Antibody recognition of an acidic surface on YjcQ

The site considered here, on the YjcQ protein of Bacillota, mixes aspartates and glutamates with polar amides and hydrophobic side chains. A binder must cover the nonpolar patches while compensating the charged and polar groups beside them for the water they lose.

The target sequence, possibly a single domain of the protein, is: MAKDDYDVVVFRILVYLYAIFKGKQIFDQHIFLKVISKVEEDYLYRVLEMMQSEGLIEGLQFRKAWGGVVILINDLDDISITSDGIHYLLENSRMKKLKDFLSGQTGAIASLIQLVFTVV

The starting antibody Fv is: VH: QVQLVQSGAEVKKPGSSVKVSCKASGYTFTDYSISWVRQAPGQGLEYLGYIDPKYGFTNYNDKFKGRVTITADKSTSTAYMELSSLRSEDTAVYYCARGLPRRISRPFDVWGQGTMVTVSS VL: DVVMTQSPLSLPVTLGQPASISCRSSQSRFKRLLSNSLYWFQQRPGQSPRRLIYKGSNRDSGVPDRFSGSGSGTDFTLKISRVEAEDVGVYYCMQSLESPYTFGQGTKLEIK

Folding the sequences together gives this model.
């Protein structure tokens, strides 16, 4: 499974934003970029735009530039997870499979999964 | 008005620990992170890490992993930075600074006055 | 670690003349995000640092409009249109894009 597959990137973004929603983290751009790993900048903006159009996230403002390049007009820290994004993360069958797969790895994503999904 | 007031200067021996305090006033303490930055004499600025005082989440510069501990006491609106296994190169002025508000990335908008820590035999 | 390189390291300026300080990042995959993760600080003699510019070009409250930040990609500039006596101090750029946050080595501005 490639680290830059759309569903993998979506999962990583939603887990980080859900940690922020739960009050386990504050938004920090360098942590965000570390969590999504080896994602190129143009691809990141296309993923974020699609996630927002699907209602999984909100708060970002995009514009198409010359050649169809997606430009973020406001700041990454304006991003929020929506209730639809939370339900998608917790209930979607592909997200559940990614949770199980990535929780078995090491690094930032595995630690973040433990932080978000470990219940007292 | 927003203010960060730090504890006084410290003289320490190599191998010991130091704990510097940073008392916040003039804002809701749990709405912002508190960061720590140091400056060796005649040198530039070096980032150590931060704490989110609402939930106690911390993030450290890996250079200091294992030696730095950042904590916060919500009841006194005070953050602390403890540096262990001190060496002479840890001699510096240690600053606290108000960091990232939730959902706004504008670090280091207010700084404490600094605390000189001298490590000498 | 991302290295932020400032030039010049020492900048003597005549009162009323412009000053320009350069800051270059060693590299980042997120060049457009880097432009919004670039900060400038001023440290007057004997004082704590003070933030002047946040997110590349935005002046903090109370910062005179003679200060301006600009740049893109990996190259950034702080300009002072007319240097005043109170501008003496050391100026630092900083990036918050990648962990850890890193500062430039500083530029000492002096009145000659």
């Amino acid at each position: 499974m490639a680290k830059d597959d759309y569903d993998v990137v979506v999962f990583r973004i939603l887990v980080y934003l859900y940690a922020i929603f739960k009050g386990k983290q504050i938004f920090d751009q360098h942590i965000f970029l570390k969590v999504i790993s080896k994602v190129e900048e143009d691809y990141l903006y296309r993923v974020l735009e699609m996630m927002q159009s699907e209602g999984l996230i909100e708060g970002l403002q995009f514009r198409k530039a010359w050649g169809g390049v997606v430009i973020l007009i406001n700041d990454l820290d304006d991003i929020s997870i929506t209730s639809d994004g939370i339900h998608y993360l917790l209930e979607n069958s592909r997200m559940k499979k990614l949770k199980d797969f990535l929780s078995g790895q090491t690094g930032a994503i595995a630690s973040l999964i433990q932080l978000v999904f470990t219940v007292v | 008005q927003v203010q960060l007031v730090q504890s006084g200067a410290e003289v320490k021996k190599p191998g010991s620990s130091v704990k510097v305090s940073c008392k916040a006033s003039g804002y809701t303490f749990t709405d912002y992170s508190i960061s720590w930055v140091r400056q060796a004499p005649g040198q530039g600025l070096e980032y150590l890490g931060y704490i989110d005082p609402k939930y106690g989440f911390t993030n450290y510069n890996d250079k200091f992993k294992g030696r730095v501990t950042i904590t916060a006491d919500k009841s006194t609106s005070t953050a602390y930075m403890e540096l262990s296994s001190l060496r002479s190169e840890d001699t510096a002025v240690y600053y606290c600074a108000r960091g990232l508000p939730r959902r706004i990335s504008r670090p280091f908008d207010v700084w404490g006055q600094g605390t000189m820590v001298t490590v000498s035999s | 670690d991302v290295v932020m390189t400032q030039s010049p390291l020492s900048l003597p300026v005549t009162l009323g003349q412009p000053a320009s300080i350069s800051c270059r990042s060693s590299q980042s995959r997120f060049k457009r995000l880097l432009s919004n993760s670039l900060y400038w600080f001023q440290q007057r003699p004997g004082q704590s640092p003070r933030r002047l510019i946040y997110k590349g070009s935005n002046r903090d409250s109370g910062v005179p409009d003679r200060f301006s930040g600009s740049g893109s990609g990996t190259d950034f500039t702080l300009k002072i249109s007319r240097v005043e006596a109170e501008d003496v101090g050391v100026y630092y750029c900083m990036q918050s894009l990648e962990s850890p946050y890193t500062f430039g080595q500083g530029t000492k501005l002096e009145i000659k």

Heavy and light chain residues carry the prefixes H: and L:, target residues carry none, and numbering is sequential along each chain. All structures and outcomes are computed, and none has been tested by experiment. A script chooses the mutations, applying each set to the best design so far.

In the starting model, CDR-H2 lies along the target from G23 to I31, CDR-H3 reaches I26, D28, D77 and S80, CDR-L1 gathers around E41, and CDR-L3 covers H30 and its neighbours.

1. L:R29L, L:F30L, L:R32N and L:S99G together greatly weaken predicted binding. In the parent, L:R29 hydrogen-bonds to the S37 backbone, L:F30 rests on L33 and E41, L:R32 forms salt bridges with E41 and D42, and L:S99 touches H30. The mutant cannot be placed reliably on the target, so its contacts are unknown, and no single mutation can be blamed.

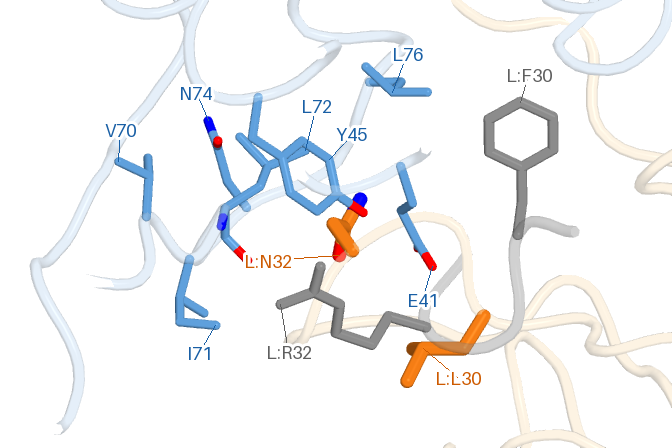
L:R32N and L:F30L, laid onto the earlier pose, with old side chains in gray, new ones in orange, and target residues including E41, Y45 and I71 in blue. Here and below, any dashes link polar atoms that lie close in one sampled model; the text counts only contacts that most of the models share.

2. The verdict on L:S37N is poorer predicted binding. Asparagine keeps the hydrogen bond to Q29 and adds packing there, but L:L33 loses its contact with target L33 and its backbone hydrogen bond to E41, while H:R103 leaves S80. In this background, the larger side chain may disturb the seating of CDR-L1.

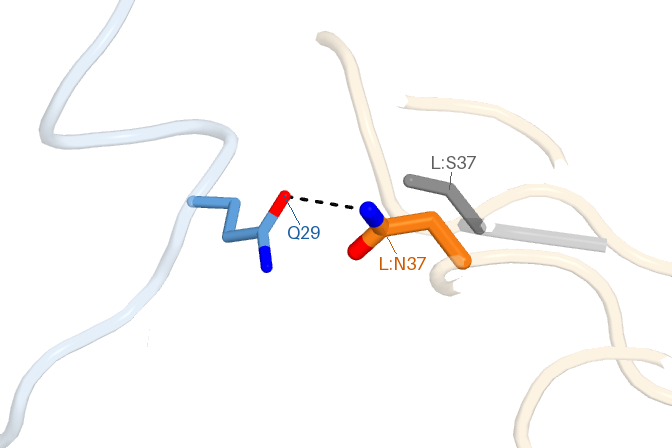
L:S37N beside target Q29.

3. The predicted consequence of H:R103N, L:F30Y and L:L97F is much weaker binding. These mutations replace the arginine bonded to S80 and enlarge two side chains that lie against target L33. Crowding is plausible, but no dependable structure emerges to support the idea, and the starting design is retained.

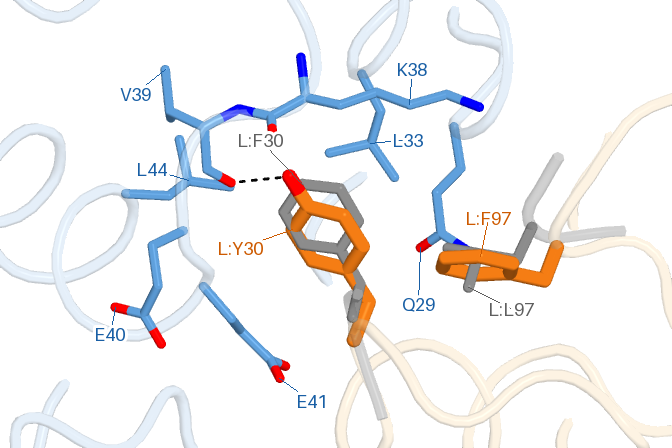
L:F30Y and L:L97F with target residues including Q29, L33 and E41.

4. H:D52F, H:F57Q and H:I104S are predicted to make the binder superior to the best design so far. H:F52 packs against I26, as the aspartate did, but offers that aliphatic residue a nonpolar ring in place of a charge. H:Q57 stays against Q25 and adds a hydrogen bond to the I26 backbone, which a phenylalanine side chain cannot make. H:S104 gives up a marginal contact with D77. Better matching around I26 probably contributes, although the individual effects are not separated. All three mutations are carried forward.

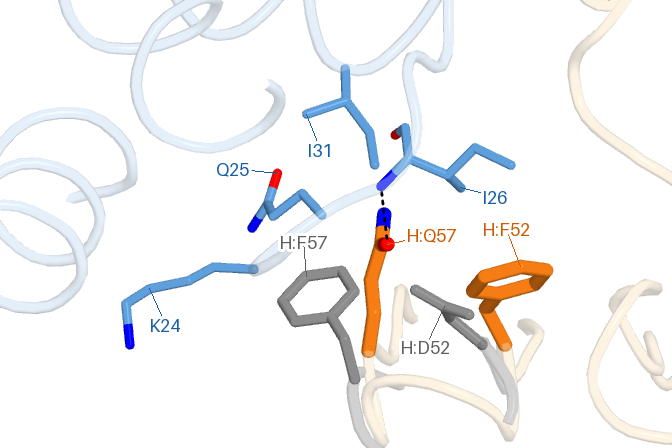
H:F57Q and H:D52F with target K24, Q25, I26 and I31.

5. In the calculations, H:F52L, H:Q57N, H:R102H and L:R32Y appear to compromise binding. H:L52 still meets I26, but the shorter H:N57 bonds to the backbone of K24 instead of I26, and H:H102 lacks the arginine's contact with I26. L:Y32 keeps its backbone hydrogen bond to E41 while losing the salt bridge to D42. A looser hold on I26 is one possible explanation.

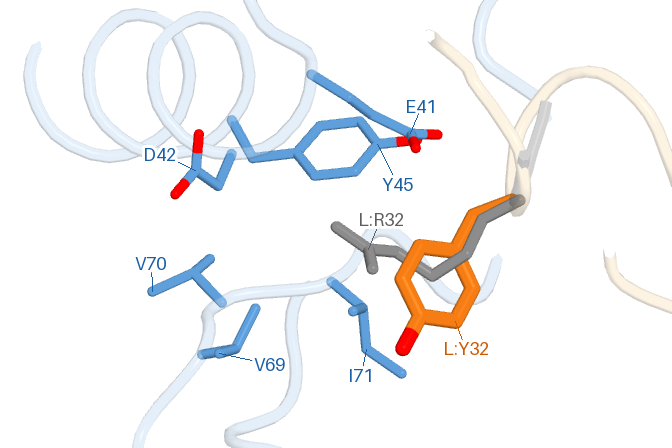
L:R32Y with target residues including E41, D42, Y45 and I71.

6. With H:R106S, H:F108L and L:S37N, the modelled association seems to deteriorate. Neither heavy chain position touches the target consistently before or after, and L:N37 preserves the bond to Q29. The losses lie elsewhere, including the H:R103 salt bridge to D78 and the H:N59 contact with I31, so contacts at the mutated sites do not explain the result.

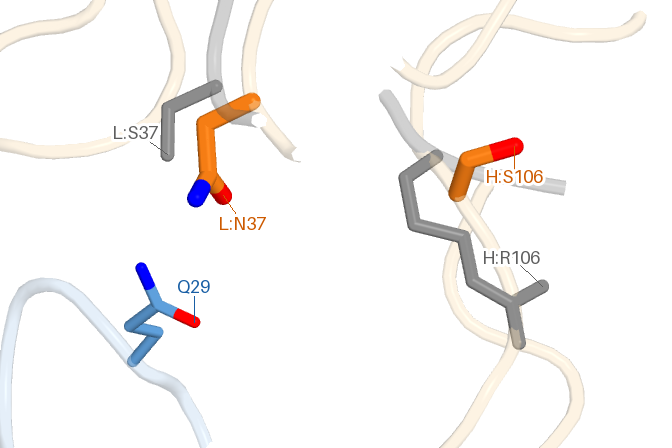
L:S37N and H:R106S, shown with target Q29.

7. H:Y55L, H:P101A and L:N36M have essentially no effect on predicted binding. Whereas H:Y55 spans G23 to I26, leucine reaches only Q25. H:A101 loses the proline's contact with D28, and L:M36 loses the hydrogen bond to D75. Gains nearby may compensate, since H:L100 now meets D28 and the H:S105 backbone bonds to D77. The mutant is not adopted.

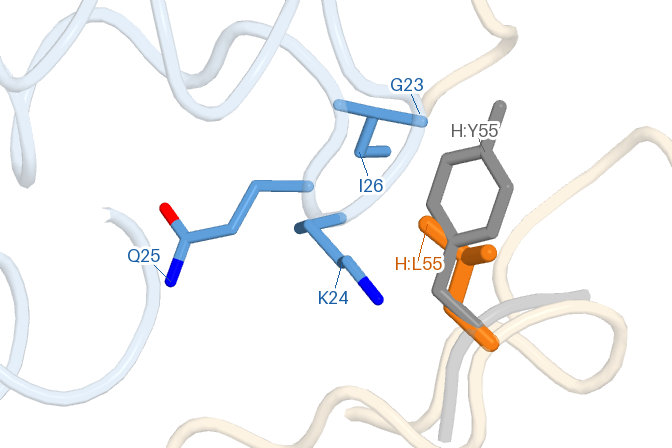
H:Y55L beside target G23, K24, Q25 and I26.

8. The net result of H:Y55D, H:P101L, L:L33F and L:S99R is far poorer predicted binding. In the parent, L:L33 sits against target L33 and L76, and L:S99 hydrogen-bonds to H30. Larger residues may fit badly there, and H:Y55D brings another carboxylate toward an acidic protein. Both ideas are conjecture, because the mutant has no trustworthy bound arrangement.

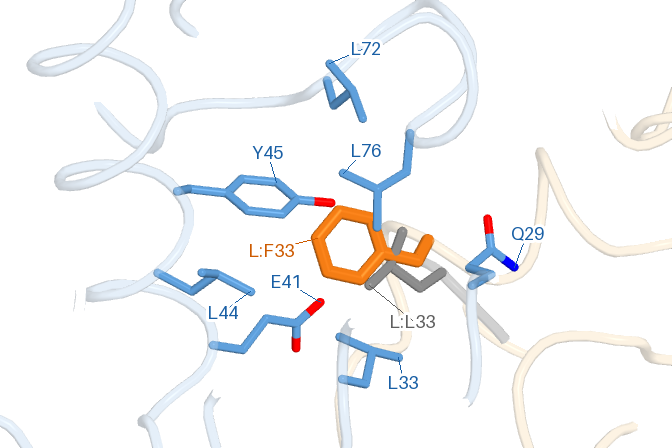
L:L33F with target residues including L33, E41, Y45 and L76.

9. The computed consequence of L:R29W is preserved binding. The arginine's contact with E40 is exchanged for packing against K38 and a hydrogen bond to the V39 backbone, and H:D62 gains a salt bridge to K34. These new contacts bring no clear advantage, so arginine stays.

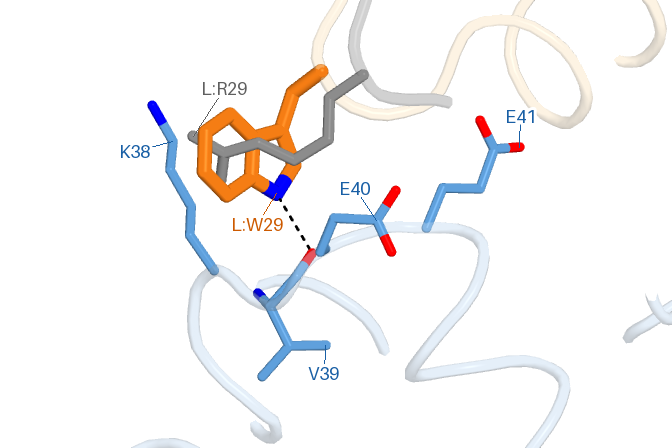
L:R29W beside target K38, V39, E40 and E41.

10. H:Y55L alone is expected to leave the binder on par with the best design so far. As in mutant 7, contact with the stretch from G23 to I26 shrinks to Q25. The ring's wider coverage therefore seems dispensable when a hydrophobic side chain remains, although tyrosine is retained.

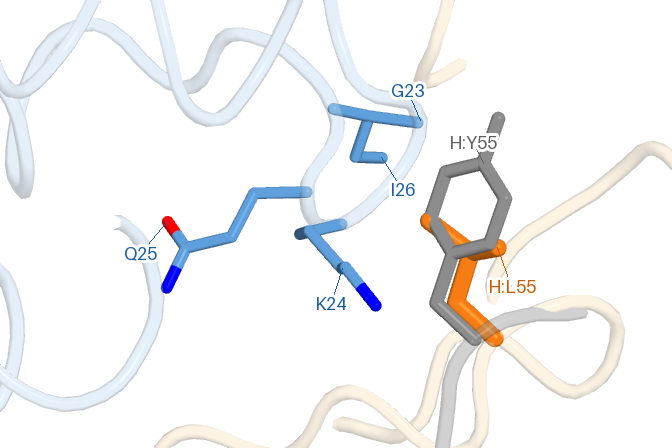
H:Y55L with the target loop from G23 to I26.

11. According to the prediction, H:F52D, H:R102G and L:R29W appear to impair binding. H:D52 returns a charge to the side of I26, H:G102 loses contact with that residue, and L:W29 lies against K38 and E40. Since L:R29W is neutral alone, suspicion falls on the heavy chain pair, which may provide a poorer environment for I26.

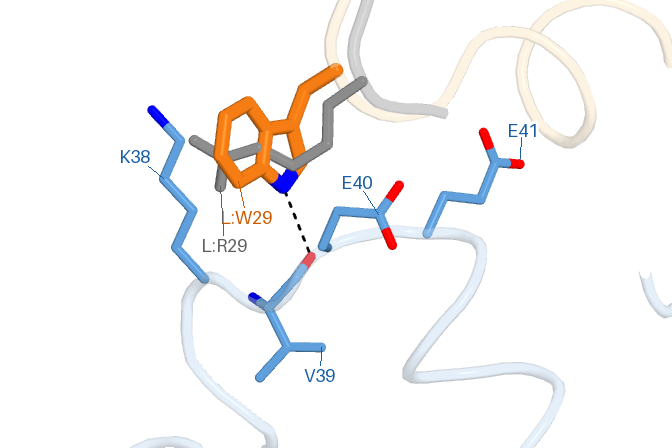
L:R29W with the target segment from K38 to E41.

12. With H:F52D, H:Q57F, H:R106H and L:E98P, the modelled association seems to deteriorate sharply. The first two restore the starting residues, removing the ring against I26 and the hydrogen bond to its backbone, and H:Y55 also loses K24 and Q25. The other two positions make little or no contact before or after. This supports a role for H:F52 and H:Q57, though histidine or proline could act indirectly through loop shape.

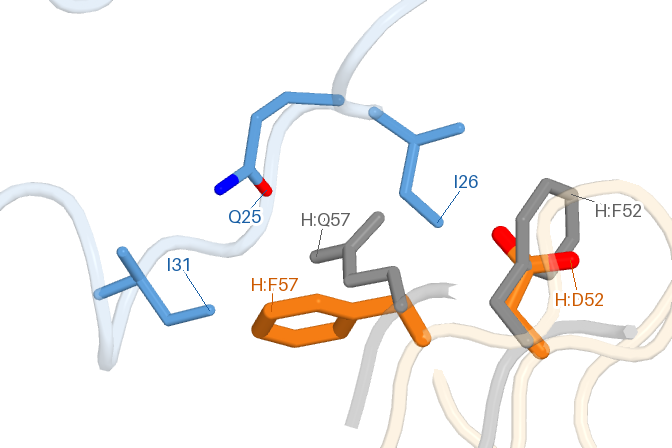
H:Q57F and H:F52D with target Q25, I26 and I31.

13. L:R32L has no appreciable effect on predicted binding. The salt bridge to D42 disappears, but leucine retains the backbone hydrogen bond to E41 and packs against E41 and I71. The charge thus seems unnecessary here, provided the backbone bond and some packing survive. Mutant 4 remains the best design so far.

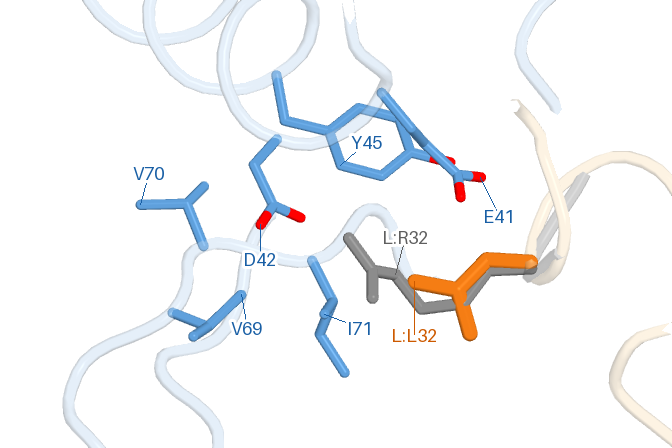
L:R32L with target residues including E41, D42, Y45 and I71.

14. The verdict on H:P101A, H:R102K, L:S37N and L:S96G is improved predicted binding. L:G96 makes a backbone hydrogen bond to H30, which serine only grazed, perhaps because glycine permits a closer approach. L:N37 keeps the bond to Q29. H:A101 and H:K102 merely brush I26, yet their neighbours gain: H:L100 meets D28, H:R103 bonds to S80, and the H:S105 backbone bonds to D77. No mutation can be credited alone, and L:S37N, unfavorable in mutant 2, may be either accommodated or outweighed. All four are carried forward.

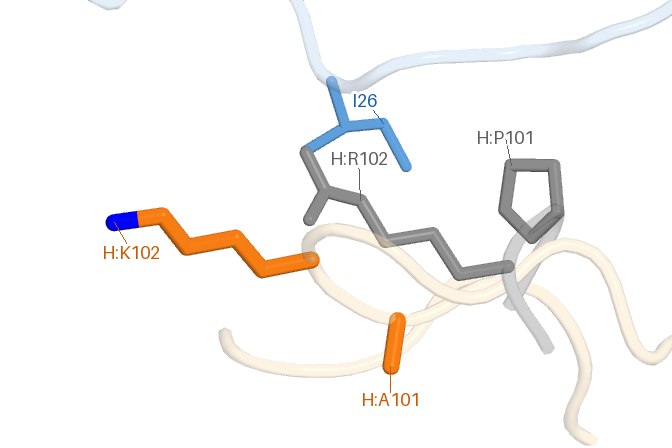
H:R102K and H:P101A near target I26, with the old binder laid onto the new pose.

15. The predicted consequence of H:S104L is strengthened binding. Serine scarcely reaches D77, whereas leucine packs against I26 and D28, taking over from H:L100. Meanwhile H:R103 trades its bond to S80 for salt bridges with D75, D77 and D78. Leucine may seat the loop so that the arginine faces this acidic cluster. The original isoleucine hardly touched the target, so side chain shape or the surrounding mutations probably matter as well as hydrophobicity. H:S104L is kept.

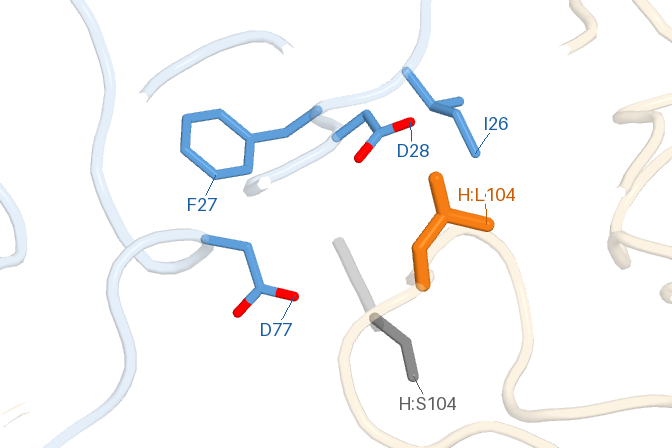
H:S104L with target I26, F27, D28 and D77.

16. L:S99L is predicted to make the binder inferior to the best design so far. Leucine lies against H30 just as serine does and gains no new partner, while H:R103 loses its salt bridge to D75. The local contacts do not explain the decline, although a small polar residue may suit the histidine better.

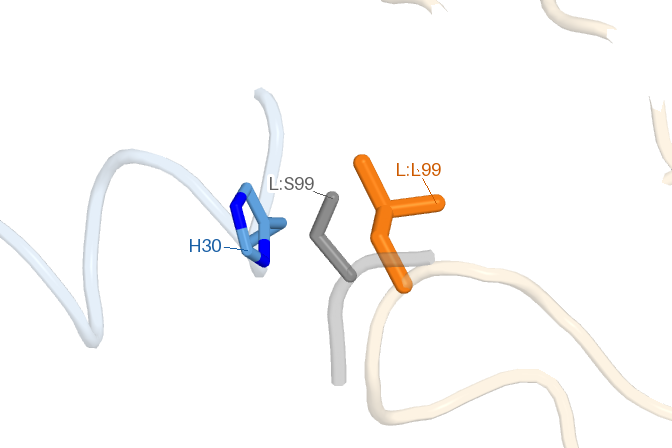
L:S99L beside target H30.

The best design overall is mutant 15, which has a confidently modelled interface and is predicted to bind far better than the start. It differs from the start by H:D52F, H:F57Q, H:P101A, H:R102K, H:I104L, L:S37N and L:S96G.

Its sequence is: VH: QVQLVQSGAEVKKPGSSVKVSCKASGYTFTDYSISWVRQAPGQGLEYLGYIFPKYGQTNYNDKFKGRVTITADKSTSTAYMELSSLRSEDTAVYYCARGLAKRLSRPFDVWGQGTMVTVSS VL: DVVMTQSPLSLPVTLGQPASISCRSSQSRFKRLLSNNLYWFQQRPGQSPRRLIYKGSNRDSGVPDRFSGSGSGTDFTLKISRVEAEDVGVYYCMQGLESPYTFGQGTKLEIK

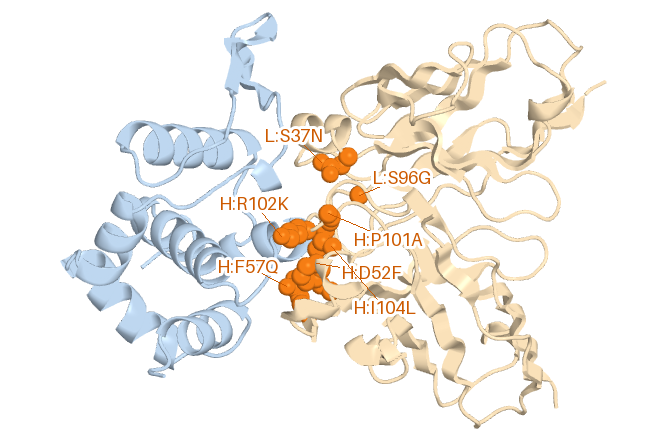
The final complex, with the target in pale blue, the binder in pale orange, and side chains that differ from the start as orange spheres.

The predictions favor a heavy chain that surrounds I26 with nonpolar side chains and satisfies the polar groups nearby. Leucine at H:104 has the most direct support, while phenylalanine at H:52 and a backbone-binding glutamine at H:57 are supported only in combinations. H:Y50 and H:N59 supply hydrogen bonds to D28. The cluster of D75, D77 and D78 is met by positive charge, chiefly from H:R103, with H:R106 and L:K55 joining at D75.

On the light chain, the favored design binds E41 through the backbone of L:31 to L:33, sets L:L33 against Y45 and L76, and approaches H30 with small residues, glycine at L:96 and serine at L:99. Tryptophan at L:29 and leucine at L:32 or H:55 are each tolerated without gain. The predictions argue against leucine at L:99, against L:S37N on its own, and against combinations that return aspartate to H:52. They also strongly disfavor the combinations that alter L:F30, L:L33 or L:L97, which suggests leaving the hydrophobic packing around target L33 undisturbed.